The target is a flavodoxin-like domain-containing protein, and the binder is a minibinder of 70 residues. The site combines a helical surface with neighbouring loops. Every structure and binding effect described here is computed, and none comes from measurement.

Target sequence: MAKKTLILYYSWSGNTKKIAEKIKYEIPDSDLQEVTVADGTFDSDQYKTNDIALDQIQGTKEFPEAQMPTIDFNDYDLVLVGSPVWSGYPATPIKSLLEKMKDYKGEVASFFTSAGTNHKAYISHFKEWAAGLNVIGVARDDSEVQTWIK

Starting binder: MSKLIRELLEAIEEGGPEVDEIREKFKKSLDDFKKEDGGYDHFLVYGFLHEEFRNHPELAEKTKSIVRSH

Predicted starting complex, target first:
């Protein structure tokens, strides 16, 4: 039976949105949902945004609330979580959205968008933030989506 | 050794023995910062500097400024 799939993503500059939309085209029966943050949470400058996010991770700033509609995650067999990579971490709204999924029992996979090519840090940090969820994969862009949906 | 890494090592050396453990960790982490096509991922390096020098704010800012200038 085909997996009912939710594509859930945060995008800062549009790169992750573009890949999420590509994945929606590949899985036409999926649902697509953007996660946002309050205006002014991050900066238009990439280094200033990384400073903010790293401070949130260190605990000197609070993690941002993930702005999204209420979702009954148990309607889905698979949730794909999309993020840019910020200094080897998922964008910090991703931690907040994973906490909203804490009771979800289905499968989770993450797709990330990055100009960099060393993926080990992202994979490790995403799995740490998703502790307690059934993470079946973490991969760049749409490279493993077809594997995950089978 | 890239110009970026050389400048960072010089700046970290100025921190003296107080940061010896961070300096050695940075040296051991260099391969983790490499891109597949060569060179270094500036944002992985930036994140390392921000986190590891969190208790050395002047050195954190000096080293992060070096990354931003490259």
């Amino acid at each position: 039976m085909a997996k009912k799939t939710l594509i859930l993503y945060y995008s800062w500059s549009g790169n992750t949105k573009k890949i999420a939309e590509k994945i929606k085209y590949e899985i036409p029966d999926s649902d697509l949902q953007e996660v946002t943050v309050a205006d002014g949470t991050f900066d238009s400058d990439q280094y200033k945004t990384n400073d903010i996010a790293l401070d949130q991770i260190q605990g000197t700033k609070e993690f941002p609330e993930a702005q999204m509609p209420t979702i009954d995650f148990n309607d889905y067999d698979l949730v794909l979580v999309g993020s840019p990579v910020w200094s080897g971490y998922p964008a910090t709204p991703i931690k907040s959205l994973l906490e909203k999924m804490k009771d979800y029992k289905g499968e989770v996979a993450s797709f990330f968008t990055s100009a960099g090519t060393n993926h080990k840090a992202y994979i490790s940090h995403f799995k740490e933030w998703a502790a307690g969820l059934n993470v079946i994969g973490v991969a760049r862009d749409d490279s493993e989506v077809q594997t995950w949906i089978k | 050794m890239s110009k970026l890494i050389r400048e960072l090592l010089e700046a970290i050396e100025e921190g003296g023995p107080e940061v010896d453990e961070i300096r050695e960790k940075f040296k051991k982490s260099l391969d983790d910062f490499k891109k597949e096509d060569g060179g270094y991922d500036h944002f992985l390096v930036y994140g390392f500097l921000h986190e590891e020098f969190r208790n050395h704010p002047e050195l954190a800012e000096k080293t992060k400024s070096i990354v931003r200038s490259h």

The target's helical surface presents Q46, Y47, N50, D51, L54, D55 and Q58, while its loops supply S87, G88, G116, T117 and N118, near helical A121. The binder meets the helical surface with its third and fourth helices, and reaches T117 and N118 with the end of its second helix and the following loop. Mutated positions always belong to the binder, and the starting design is the first running best.

## Variant 1: positions 21 and 60

The mutations are E to A at position 21, in helix 2, and A to L at position 60, in helix 4. Neither original residue has a steady target contact. The pair is predicted to enhance affinity and becomes the running best.

The new residues make no steady contact either, and binder E51 loses a hydrogen bond to target Y89. The contacts do not explain the gain, and neither mutation can be credited alone.

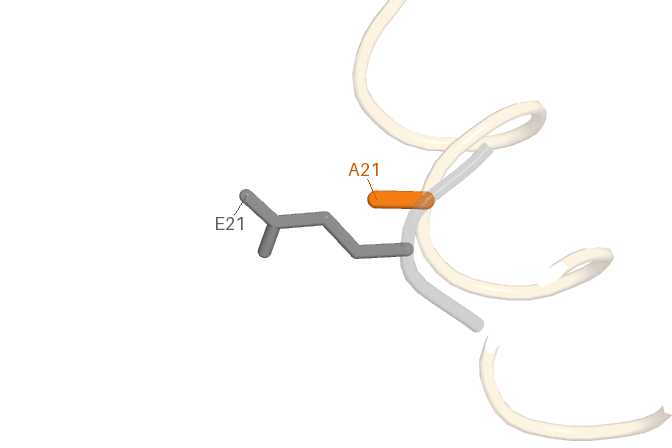
E to A at position 21, with no target residue close enough to draw; close-ups show old side chains in gray, new ones in orange and target residues in blue. Dashes in these pictures mark polar contacts in a single prediction; some don't hold up in repeat predictions, and the text doesn't count them.

## Variant 2: position 67

This variant changes V to W at position 67, where the helix 4 valine grazes target Y47. It is predicted to be a much weaker binder than the running best.

No reliable bound arrangement emerges. The bulky indole may not fit beside Y47, which binder F43, Y46 and R68 already surround.

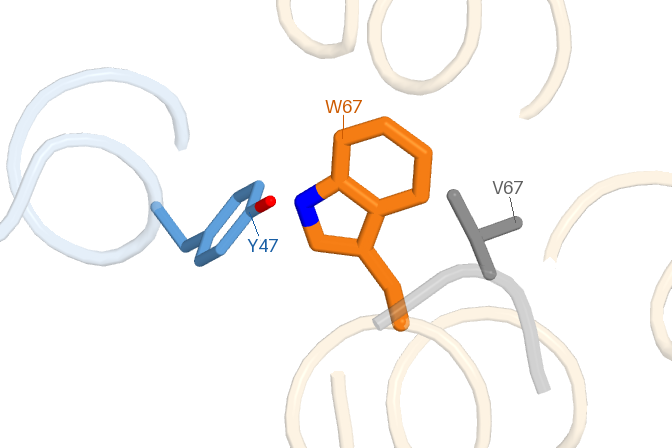
V to W at position 67, with target Y47.

## Variant 3: position 41

The mutation is D to L at position 41, a loop residue in marginal contact with target N118. The predicted outcome is a loss of binding.

Leucine finds no steady partner, and the binder shifts. Its F43 leaves target Q46, Y47 and N50 for S87 and G88, while its Y40 settles against A121. Aspartate may help shape the loop that positions F43.

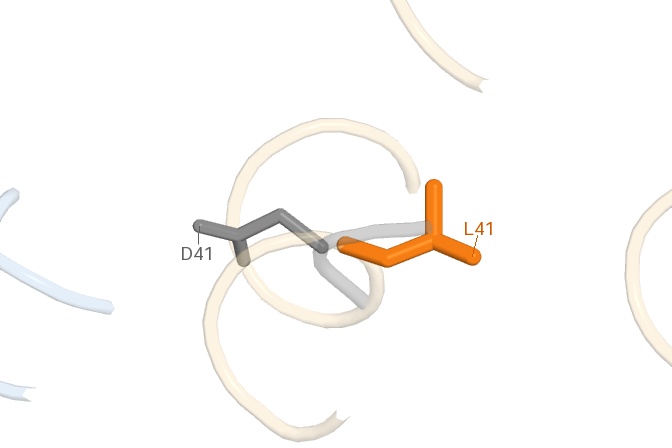
D to L at position 41, with the old binder laid onto the new pose and no target residue near enough to draw.

## Variant 4: positions 31 and 67

Here D to E at position 31, in helix 2, accompanies V to L at position 67. The original residues brush target N118 and Y47, respectively. The pair is predicted to reduce affinity sharply.

The complex cannot be placed with confidence. A second failure with a larger residue at 67 suggests limited room, although position 31 could also be responsible.

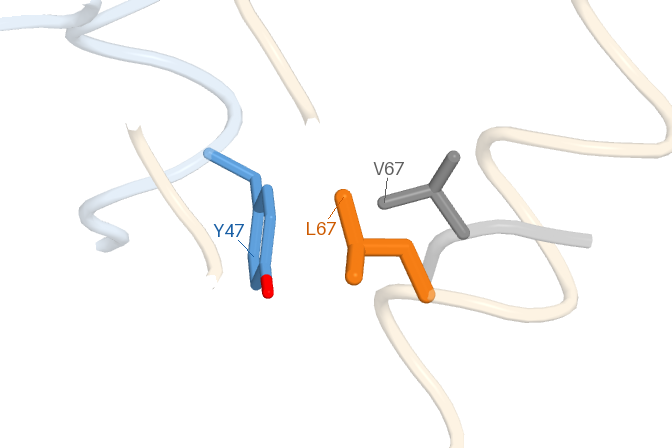
V to L at position 67, with target Y47.

## Variant 5: positions 50 and 64

The mutations are H to R at position 50 and K to L at position 64. Binder H50, in helix 3, rests against target D51 and L54 and hydrogen-bonds to D55, while K64, in helix 4, forms a salt bridge with D51. This variant is predicted to bind far more weakly.

Its placement is uncertain. Leucine cannot form the salt bridge, and arginine may fit poorly where a compact ring sat, but the effects cannot be separated.

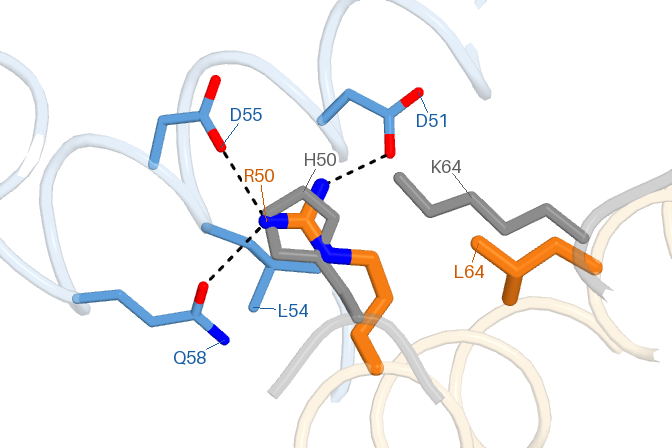
H to R at position 50 and K to L at position 64, with target D51, L54, D55 and Q58.

## Variant 6: positions 41 and 50

D to T at position 41 comes with H to V at position 50. The aspartate skims target N118, and the histidine engages D51, L54 and D55. The computed outcome is a large loss of binding.

No dependable complex is obtained. Valine cannot hydrogen-bond through its side chain and threonine removes a loop charge, so either might contribute.

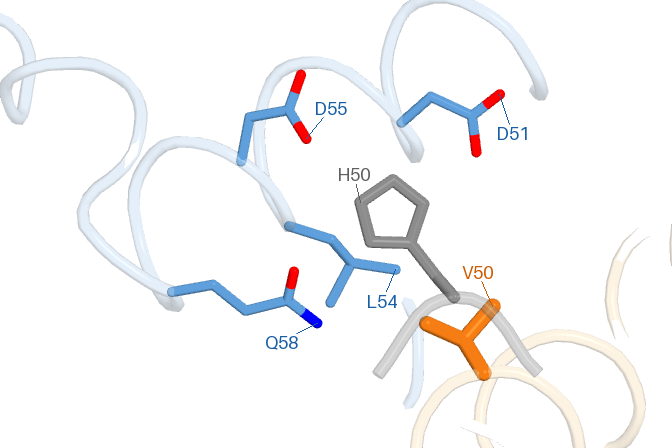
H to V at position 50, with target D51, L54, D55 and Q58.

## Variant 7: position 35

The mutation is K to R at position 35, where the loop lysine lightly touches target G116. It is predicted to be affinity-neutral and is not kept.

Arginine only brushes target T117 and N118. One long, positive side chain replaces another, apparently without gaining a firm hold.

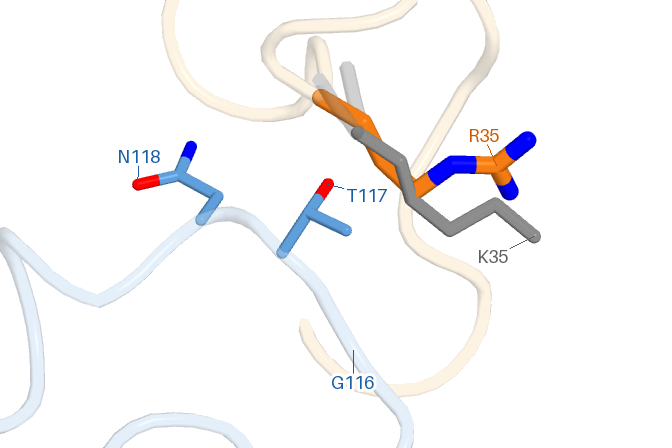
K to R at position 35, with target G116, T117 and N118.

## Variant 8: position 50

This variant changes H to Y at position 50, replacing the ring that contacts target D51, L54 and D55. It is modelled as a weaker binder than the running best.

Tyrosine lies against target L54 and Q58, with a backbone hydrogen bond to Q58, but loses D51 and D55. Elsewhere, binder D32, K34 and H42 gain hydrogen bonds to N118, T117 and Y47, respectively. These evidently do not compensate, suggesting that histidine's fit to the aspartates matters.

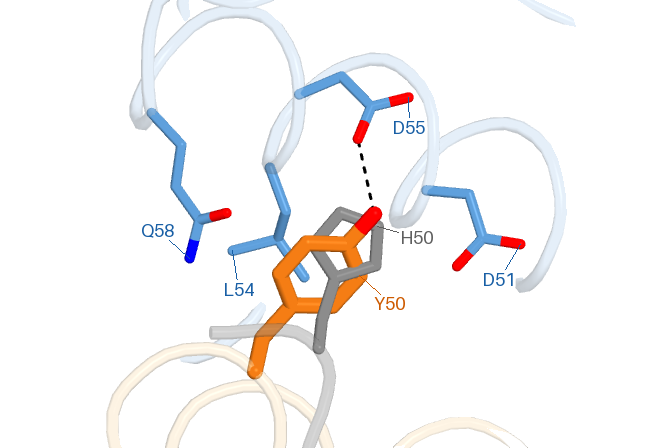
H to Y at position 50, with target D51, L54, D55 and Q58.

## Variant 9: position 51

The mutation is E to R at position 51, in helix 3, where glutamate leans on target Q58. The predicted outcome is no real change in binding, so the glutamate stays.

Arginine leans on Q58 too. Tolerance of a charge reversal suggests that this contact depends little on charge.

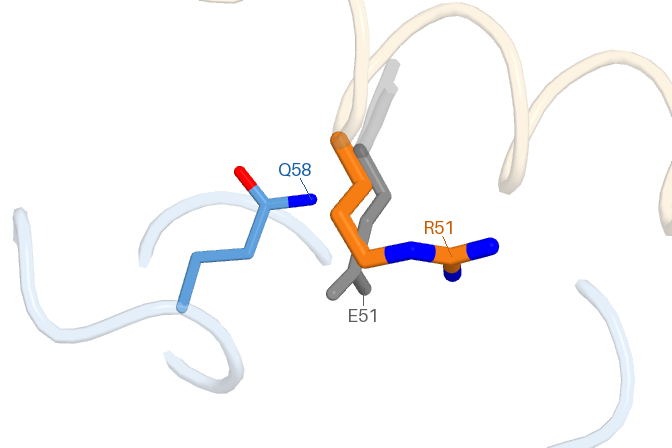
E to R at position 51, with target Q58.

## Variant 10: positions 41 and 46

D to E at position 41 is paired with Y to H at position 46. Binder D41 grazes target N118, while Y46, in helix 3, nestles against Y47, N50, D51 and L54 and hydrogen-bonds to D51. The pair is predicted to reduce affinity greatly.

The binding geometry is unresolved. Histidine probably cannot match tyrosine's surface and reach, though the loop mutation may share the blame.

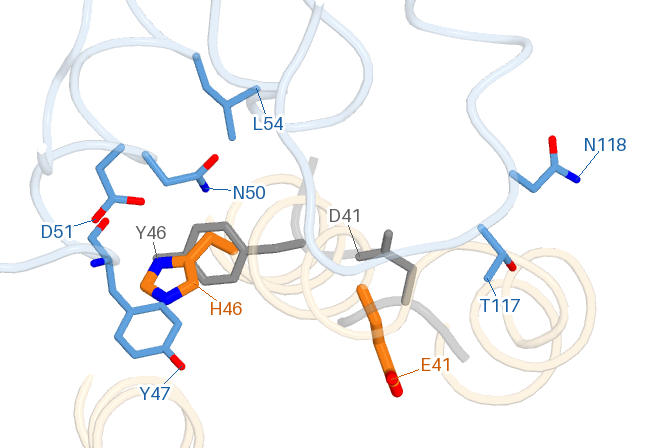
Y to H at position 46 and D to E at position 41, with target Y47, N50, D51, L54, T117 and N118.

## Variant 11: position 50

H to V at position 50 now appears alone, removing the histidine that meets target D51, L54 and D55. The variant is predicted to be a far weaker binder.

Again no trustworthy placement emerges, so this mutation could by itself account for variant 6. Alongside the tyrosine result, it suggests that the position needs both ring packing and a polar group correctly spaced for D55.

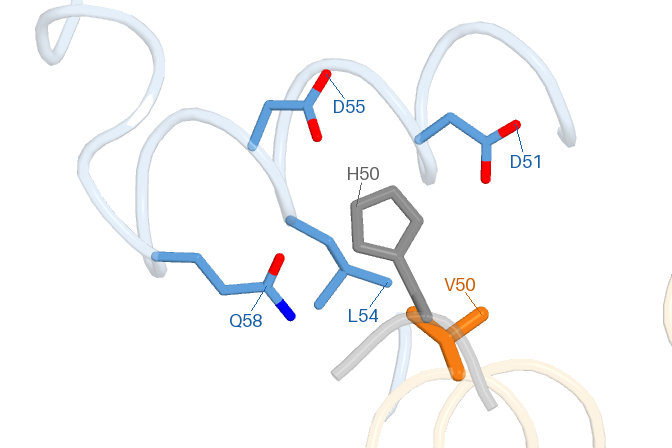
H to V at position 50, with target D51, L54, D55 and Q58.

## Variant 12: positions 35 and 44

The mutations are K to L at position 35 and L to V at position 44. The lysine brushes target G116, and the helix 3 leucine lightly contacts S87, G88, N118 and A121. The predicted outcome is a severe loss of binding.

The binder has no convincing position on the target. Leucine may suit the polar loop poorly, or valine, which is shorter and less helix-friendly, may unsettle helix 3.

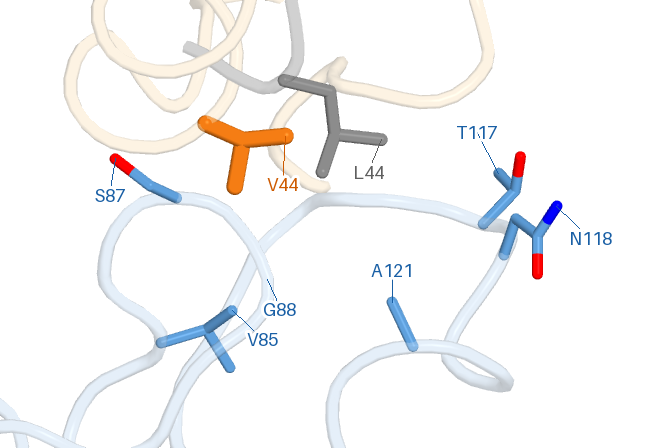
L to V at position 44, with target V85, S87, G88, T117, N118 and A121.

## Variant 13: position 45

The mutation is V to I at position 45, a helix 3 residue without steady target contact. It is predicted to enhance affinity, and the variant becomes the running best.

Isoleucine also stays off the target, but binder E36 gains a hydrogen bond to target H119. The extra carbon may improve packing within the binder and indirectly adjust its loop.

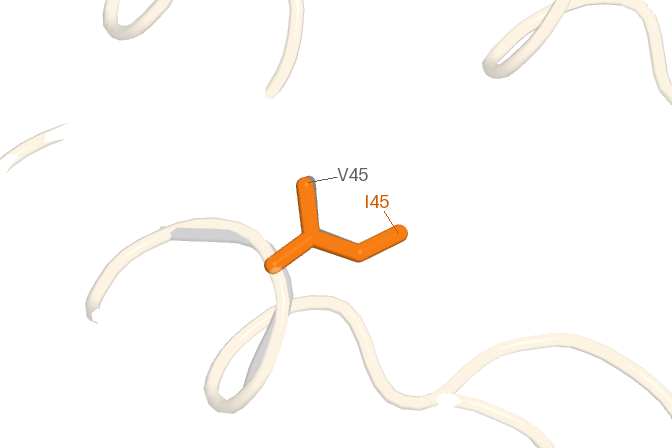
V to I at position 45, with no target residue close enough to draw.

## Variant 14: positions 36 and 44

E to Q at position 36 comes with L to M at position 44. The loop glutamate packs against and hydrogen-bonds to target H119, and forms a salt bridge with R140. The leucine skims S87, G88, N118 and A121. This variant is predicted to bind much more weakly.

Glutamine makes a backbone-to-backbone hydrogen bond with target A115, rests against T117 and R140, and hydrogen-bonds to R140. Methionine only brushes G88 and N118. Nearby hydrogen bonds rearrange, and binder H50 loses its packing against target D51. Losing the salt bridge is a plausible cause, but methionine's part is unknown.

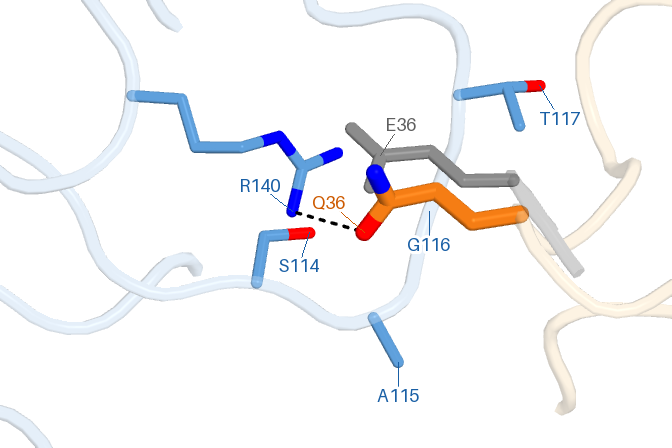
E to Q at position 36, with the old binder laid onto the new pose and target S114, A115, G116, T117 and R140.

## Variant 15: position 34

The mutation is K to R at position 34, a loop residue with a backbone hydrogen bond to target N118. The computed outcome is essentially unchanged binding, and the mutation is dropped.

Arginine merely grazes N118, while binder H50 and E51 lose their packing against target D51 and Q58, respectively. These particular contacts seem to have some slack.

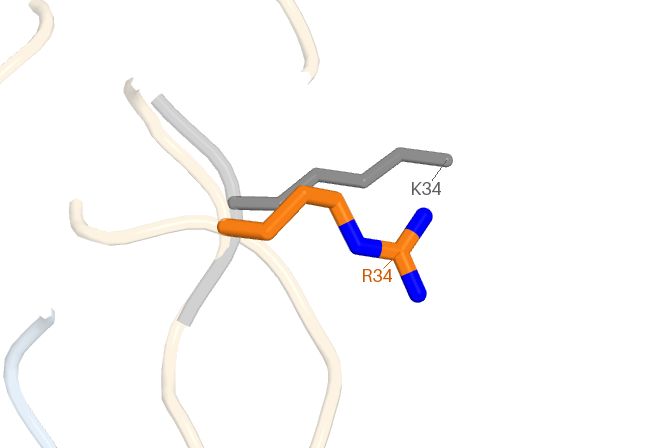
K to R at position 34, with no target residue close enough to draw.

## Variant 16: position 35

This variant changes K to Q at position 35, where lysine now rests against target G116. The mutation is predicted to enhance affinity and is kept.

Glutamine hydrogen-bonds to both the backbone and side chain of target T117. Binder E36 gains packing and a backbone hydrogen bond with T117 while losing its hydrogen bond to H119, and D41 loses one to T117. An amide can both donate and accept hydrogen bonds, which may explain why it helps where arginine does not.

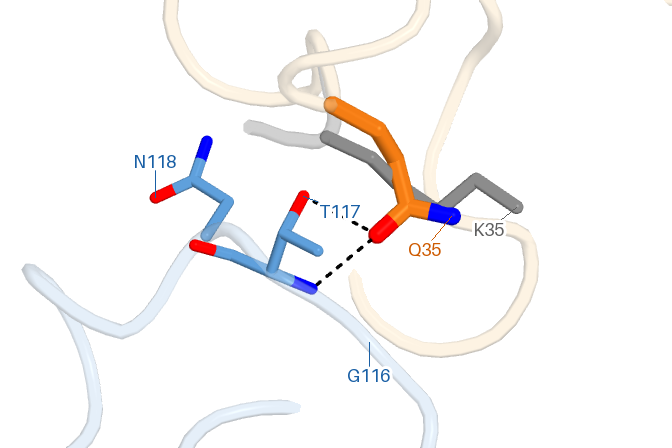
K to Q at position 35, with target G116, T117 and N118.

## What the predictions favor

Variant 16 is the overall best, carrying A21, Q35, I45 and L60. Its modelled interface is confident, and it is predicted to bind far better than the starting design.

Final binder: MSKLIRELLEAIEEGGPEVDAIREKFKKSLDDFKQEDGGYDHFLIYGFLHEEFRNHPELLEKTKSIVRSH

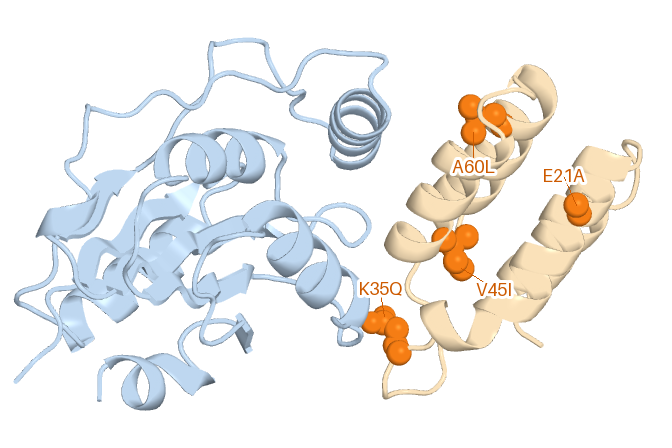
The whole final complex, with the target in pale blue, the binder in pale orange and side chains that differ from the start as orange spheres.

On the target's helical surface, the predictions favor rings backed by polar contacts. Binder F43 covers target Q46, Y47 and N50, Y46 combines packing with a hydrogen bond to D51, and H50 lies against L54 while reaching D55. From helix 4, positive K64 pairs with target D51 and R68 rests on Y47. Of these, only H50 is mutated alone, so its preference is the best supported.

At target T117 and N118, the predictions favor hydrogen bonds from binder positions 32 to 36, especially an amide at 35, with L44 packed against N118. Keeping E36 and L44 is prudent, although their replacements appear only in pairs. Away from the interface, isoleucine at 45 and the A21 and L60 combination are favored, while positions 34 and 51 tolerate arginine. The changes to avoid are valine or tyrosine at 50, leucine at 41 and bulky tryptophan at 67.